# Mutating a helical minibinder against a HEAT repeat protein

The target is a HEAT repeat domain-containing protein from a Clostridiaceae bacterium, possibly just one domain of it.

Target sequence: MFAVTVQKVEKWAQKKKINKLISKGLSSDNKEVRIAAISALGKCGDESAMHQLIGLLRDPDADIRCAVVEALGTMANPRSLEFVKQAMNNESDEKVREKAKWAVNQIREKIAKIEKE

Starting minibinder: QRRKSREELIREAYEQLQWQAEIYQFLIREVKRELRNSKGFKPSVIERLREELYGYYRIYYALERALREMLQ

This is the structural model for those sequences.
């Protein structure tokens, strides 16, 4: 089995290999690789990636939760709004809570922009 | 540091599937709300919402089937 590296994750992100980011990046034993995959999915993921990221909002590791809320805020898909609000309200880690607040605002701005169109 | 037992791994997988099912239940409710409030929407938007809803139902029922099978 070949180890997944941050550089490989970055290559997959560049080529928009969403399935590999999910199947190989998110499942890695290496936290840095997981965070890189989460970040990449926020920038280039689809609704399938969004559902996977929402599933990670309950991760026991605060660094992962922080990366997830940031990725969901970057993606700004309206379907994630209530999940990110719930995460913000239930979050005990101050850094994660602040990032979740930022993400909520990003998603709300996207919703407001869509409604004006 | 501590290795998880097989039973702990199975329990964690079950709980994650339950969480996934909850996610799709919520998404189903939200799309149904949008369809109920879709007066004036273009037909193409309504069709896309219906397709999205059917997709969520398929995933939800697959998750529920998997959860039931894990109890056997």
């Amino acid at each position: 089995m070949f180890a997944v590296t941050v550089q490989k994750v970055e290559k997959w992100a560049q080529k928009k290999k969403i399935n590999k980011l999910i199947s190989k990046g998110l499942s890695s034993d290496n936290k840095e690789v997981r965070i890189a995959a989460i970040s990449a999915l926020g920038k280039c993921g689809d609704e399938s990636a969004m559902h996977q990221l929402i599933g990670l909002l309950r991760d026991p590791d605060a660094d992962i939760r922080c990366a997830v809320v940031e990725a969901l805020g970057t993606m700004a898909n309206p379907r994630s709004l209530e999940f990110v609000k719930q995460a913000m309200n239930n979050e005990s880690d101050e850094k994660v809570r602040e990032k979740a607040k930022w993400a909520v605002n990003q998603i709300r701005e996207k919703i407001a922009k869509i409604e004006k169109e | 540091q501590r290795r998880k037992s097989r039973e702990e791994l199975i329990r964690e997988a079950y709980e994650q599937l339950q969480w996934q099912a909850e996610i799709y239940q919520f998404l189903i409710r939200e799309v149904k709300r949008e369809l109920r409030n879709s007066k004036g929407f273009k037909p193409s938007v309504i069709e896309r919402l219906r397709e999205e809803l059917y997709g969520y139902y398929r995933i939800y029922y697959a998750l529920e089937r998997a959860l039931r099978e894990m109890l056997q």

The 72-residue binder lays its first helix across the target, with W19, I23, F26 and L27 covering a patch that includes target H51, I54, G55 and F83. At the edges, binder E22 pairs with target R58, and E34 with target R79. The second helix contributes E52 and Y56.

Nothing here is measured in a lab: every structure and outcome is a computational prediction. Each variant is built on the current lead, the best design so far.

## Q20K

Binder Q20 only grazes target H51 and G55. Swap in Q20K and the binder is predicted to bind much like the starting design. The lysine finds no lasting partner and binder Q16 loses a backbone hydrogen bond, suggesting that neither position contributes much.

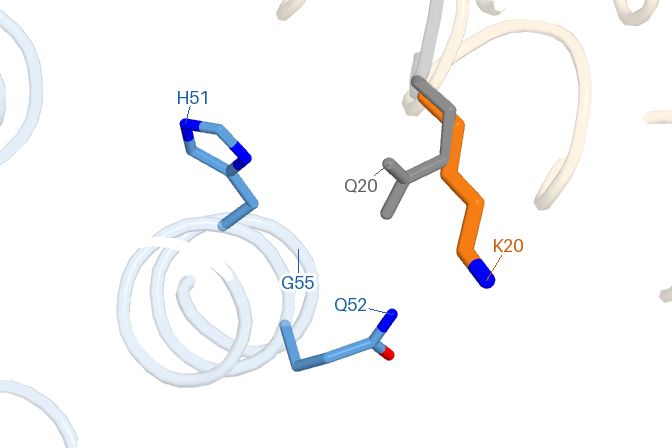
Q20K beside target H51, Q52 and G55, with the old side chain gray, the new one orange and the target's residues blue. The close-ups each come from a single predicted structure, whose polar contacts are dashed; the text counts only contacts that most of the models share.

## E34W

Binder E34 forms a salt bridge with target R79. With E34W, predicted affinity falls sharply. The model cannot place the binder confidently, plausibly because a bulky, neutral ring cannot replace the charge pairing.

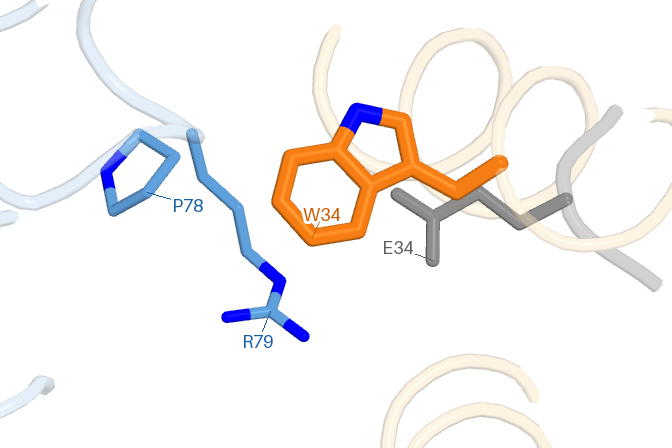
E34W with target P78 and R79.

## E34D

E34D shortens the same partner of target R79 by one carbon. If the binder takes it on, engagement is expected to be impaired. The salt bridge survives, but binder Q16 loses its hydrogen bond. Perhaps the shorter reach pulls the helix out of position.

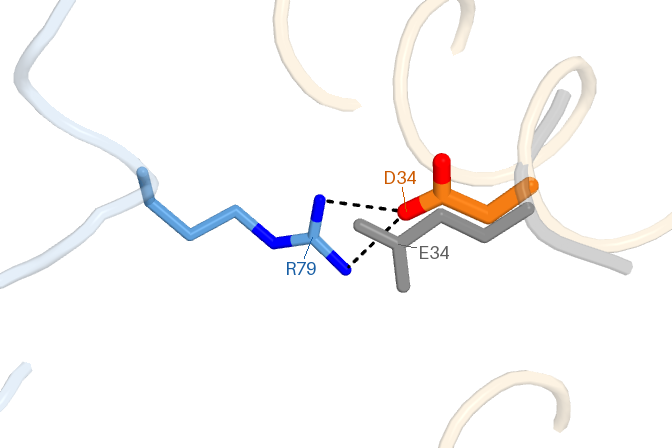
E34D with target R79.

## E30R + L49V

Consider E30R + L49V, at two binder positions that just brush target R79. Predicted affinity is lowered, and no reliable pose emerges. An arginine beside R79 could be repelled, though the valine may share the blame.

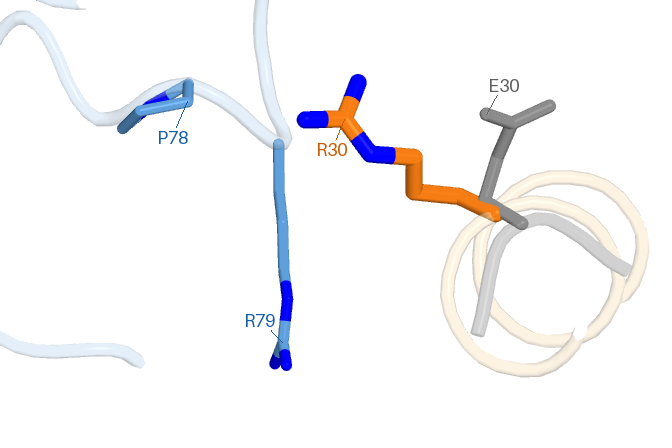
E30R with target P78 and R79.

## E34N

E34N puts a neutral amide in place of the acid paired with target R79. The way I read the prediction, it is a large loss for binding. The binder's placement becomes uncertain. Since similarly sized aspartate does less harm, the negative charge appears to matter.

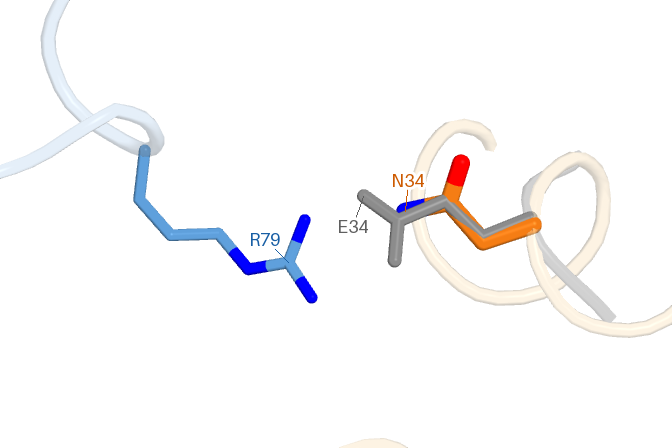
E34N near target R79, with the variant laid onto the earlier design's pose.

## L27E + E34K

Binder L27 rests against target H51, R79 and F83, while E34 pairs with R79. Swap in L27E + E34K and the model gives a far weaker binder, with no trustworthy pose. Either burying an acid or pointing a lysine at an arginine could be responsible.

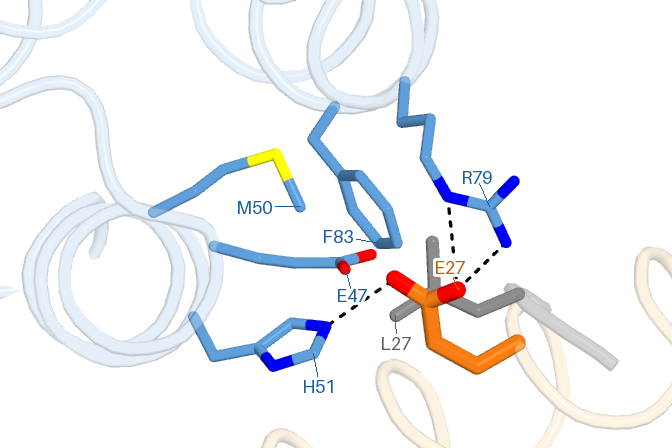
L27E among target E47, M50, H51, R79 and F83.

## F26I + G55R

Binder F26 lies against target E82 and F83, and the binder's own G55 has no regular partner. With F26I + G55R, predicted affinity rises, making this the current lead. I26 keeps the F83 contact, R55 forms a salt bridge with target E47, and binder E30 now sits near the like-charged target E82. The new bridge may help, as may glycine's replacement in a helix, but neither mutation is tested alone.

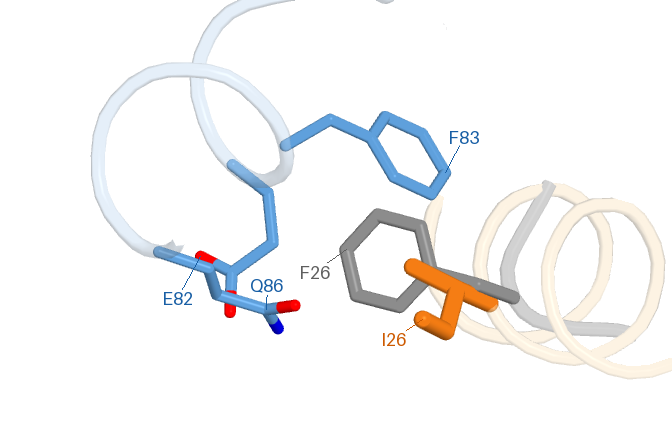
F26I with target E82, F83 and Q86.

## I26V + E52M

Binder I26 touches target F83, while E52 pairs with target R79 but lies close to the acidic E47. If the binder takes on I26V + E52M, its modelled engagement is impaired. V26 still reaches F83 and M52 leans on R79, but the salt bridge goes, as do binder Y24's contacts with target H51. Losing the bridge may outweigh relieving the repulsion, though valine's part is unknown.

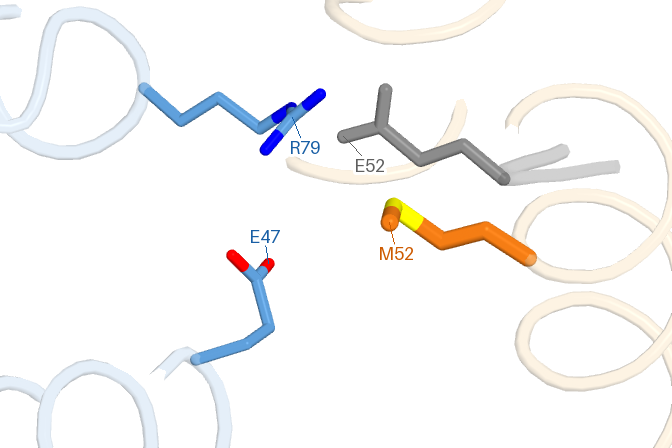
E52M with target E47 and R79.

## L49F + Y56E

Consider L49F + Y56E. Binder L49 skims target R79, while Y56 hydrogen-bonds to target E47 and covers H51. Predicted affinity is greatly lowered, and the pose is unresolved. Trading the ring for an acid near E47 looks costly, but the larger phenylalanine could also interfere.

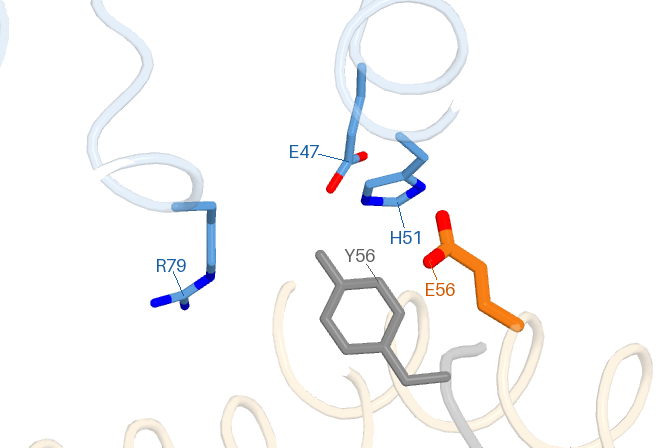
Y56E near target E47, H51 and R79, with the variant laid onto the earlier design's pose.

## E30Q

E30Q neutralizes the binder acid lying near target E82. As modelled, it is a gain for binding and becomes the current lead. Q30 hydrogen-bonds to E82 and the backbone of target R79, while binder R29 gains a salt bridge to E82 and I26 settles against it. The amide probably turns a repulsion into an attraction with little change in shape.

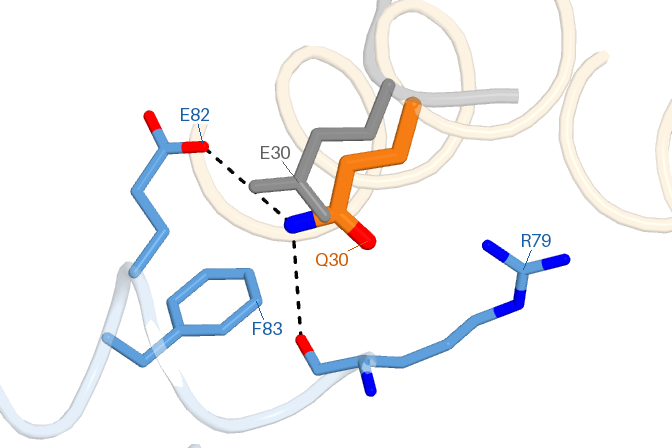
E30Q with target R79, E82 and F83.

## L63Y + L67M

Neither of these second-helix leucines makes steady contact with the target. Swap in L63Y + L67M and the result is a stronger predicted binder, which becomes the current lead. The new residues also stay off the target. Binder Q30 now nestles against target R79, and R55 loses its bridge to target E47. These contacts do not clearly explain the gain.

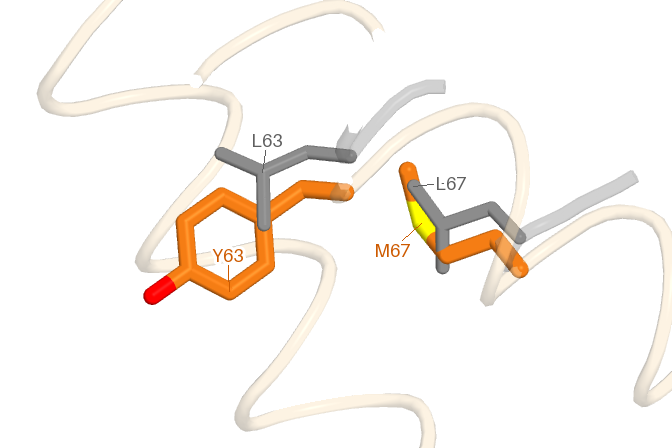
L63Y and L67M, with no target residue close enough to draw.

## I26H

Binder I26 now sits against target E82 and F83. With I26H, computed affinity falls steeply. Histidine keeps only F83, and binder E22 loses a hydrogen bond to target Q86. Binder R33 replaces R29 as E82's partner, and R55 regains target E47. A rigid, polar ring may fit this spot poorly.

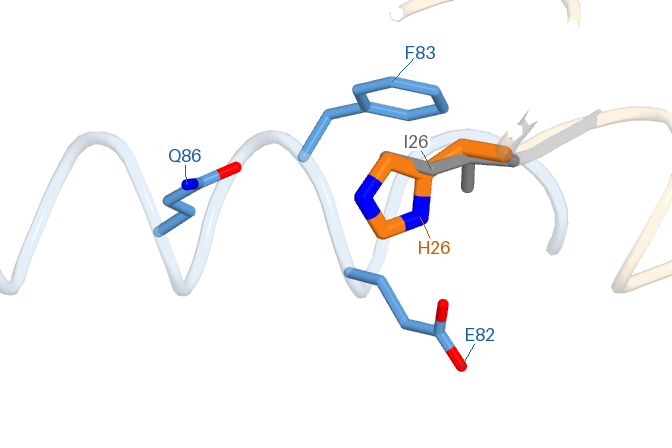
I26H with target E82, F83 and Q86.

## E15A

Binder E15 has no consistent contact with the target. If the binder takes on E15A, engagement is expected to be preserved. Alanine makes no contact either, as fits a position outside the interface. The lead keeps E15.

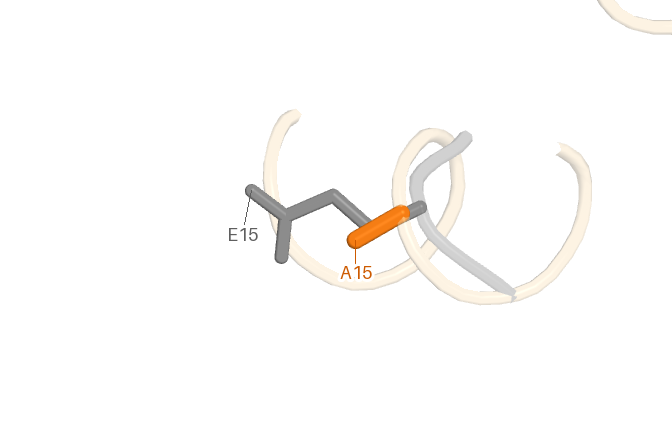
E15A, with no target residue near enough to show.

## E22Y + E52Y

Consider E22Y + E52Y. Binder E22 pairs with target R58 and hydrogen-bonds to Q86, while E52 pairs with target R79. Predicted affinity is lowered. Y22 retains the Q86 bond and Y52 lies against target E47, but both salt bridges vanish. That is the likely cost, though each one's share is unknown.

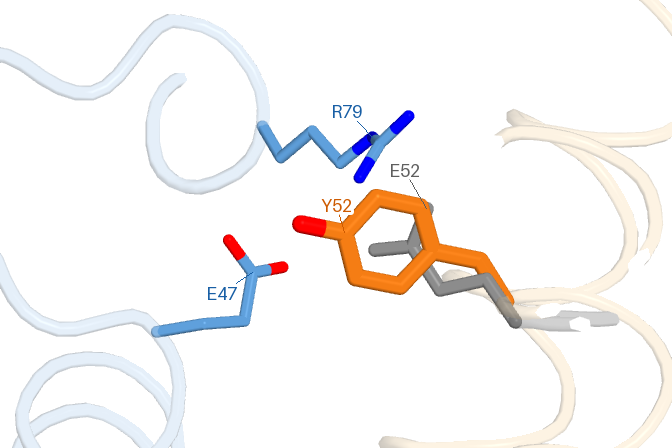
E52Y with target E47 and R79.

## Q20H + Y61R

Binder Q20 grazes target G55, and Y61 has no steady partner. By my reading of the model, Q20H + Y61R is a non-event for binding, so the lead stands. H20 and R61 remain just as peripheral. Binder R55 regains its bridge to target E47, to no evident benefit.

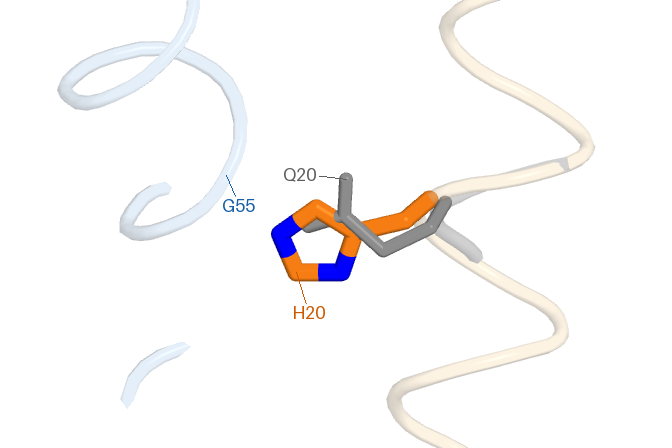
Q20H with target G55.

## Q20H + I26K

This pair changes the binder's light touch on target G55 and its packing against target E82 and F83. Swap in Q20H + I26K and predicted binding matches the current lead, which stays. H20 still only skims G55. K26 keeps both packing contacts and hydrogen-bonds to target Q86, while binder E22 loses that bond. Lysine's flexible carbon chain probably stands in for isoleucine.

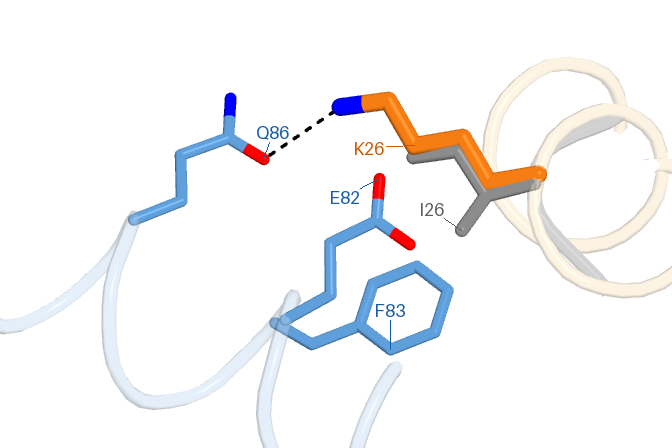
I26K with target E82, F83 and Q86.

## I23Y

Binder I23 fits against target I54 and F83. With I23Y, predicted affinity drops a long way. Tyrosine adds a contact with target H51, but binder W19 loses its hydrogen bond to the target G55 backbone, E22 loses target Q86, and I26 leaves target E82. The ring seems too large, displacing its neighbors.

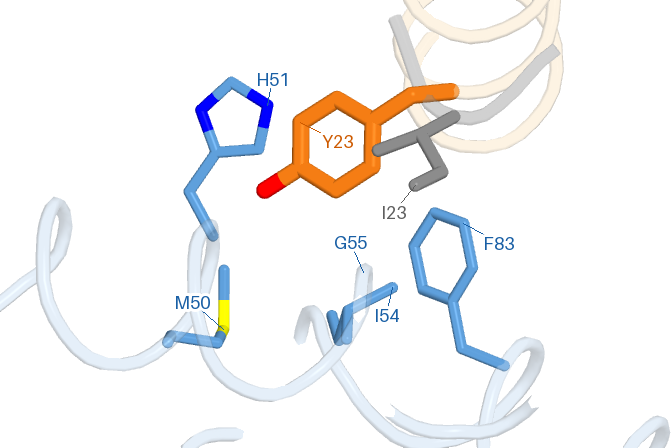
I23Y among target M50, H51, I54, G55 and F83.

## I26K + I59L

Binder I26 contacts target E82 and F83, while I59 has no regular partner. If the binder takes on I26K + I59L, modelled engagement is preserved, and the lead is unchanged. K26 again keeps its packing and takes over the bond to target Q86, while L59 stays off the target. This supports lysine being tolerated here.

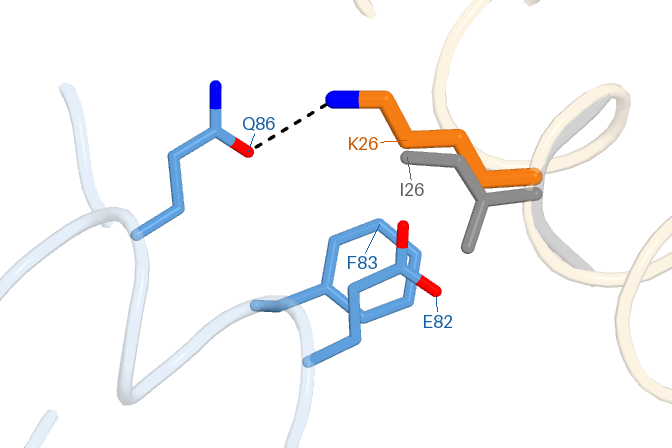
I26K beside target E82, F83 and Q86.

## The final design

The best design carries F26I, E30Q, G55R, L63Y and L67M. It is predicted to bind far better than the start, with a confidently modelled interface.

Final sequence: QRRKSREELIREAYEQLQWQAEIYQILIRQVKRELRNSKGFKPSVIERLREELYRYYRIYYAYERAMREMLQ

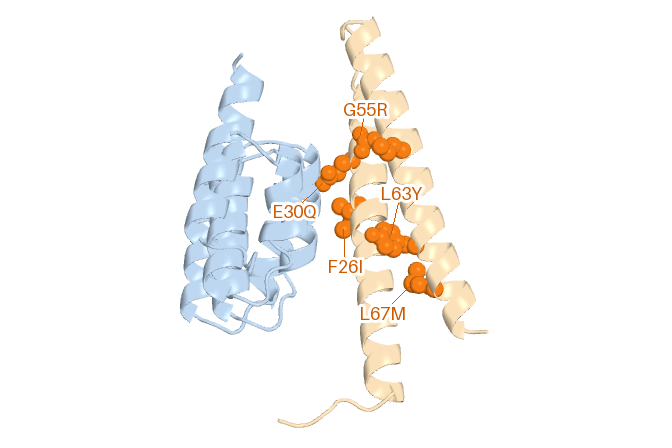
The final complex, with the target pale blue, the binder pale orange and side chains that differ from the start as orange spheres.

## What this target wants

The predictions favor a snug hydrophobic center: binder W19, I23, I26 and L27 covering target I54, F83 and their neighbors, with Y24 and Y56 engaging target H51. Position 23 suits isoleucine far better than tyrosine. Position 26 accepts isoleucine or lysine, while histidine fares badly.

Around that center, they favor acids facing the target's arginines. The clearest case is E34 opposite target R79, where both charge and length seem to count. Paired mutations also suggest keeping E22 for target R58 and E52 for R79. Near target E82, the preference is for a neutral amide at binder position 30, alongside R29.

Binder positions 15, 20, 59 and 61 tolerate the changes tried. R55, Y63 and M67 arrive in favorable pairs, but their individual roles are unclear. The predictions argue against crowding the center, removing the acids that pair with target R79, or placing an acid beside target E82.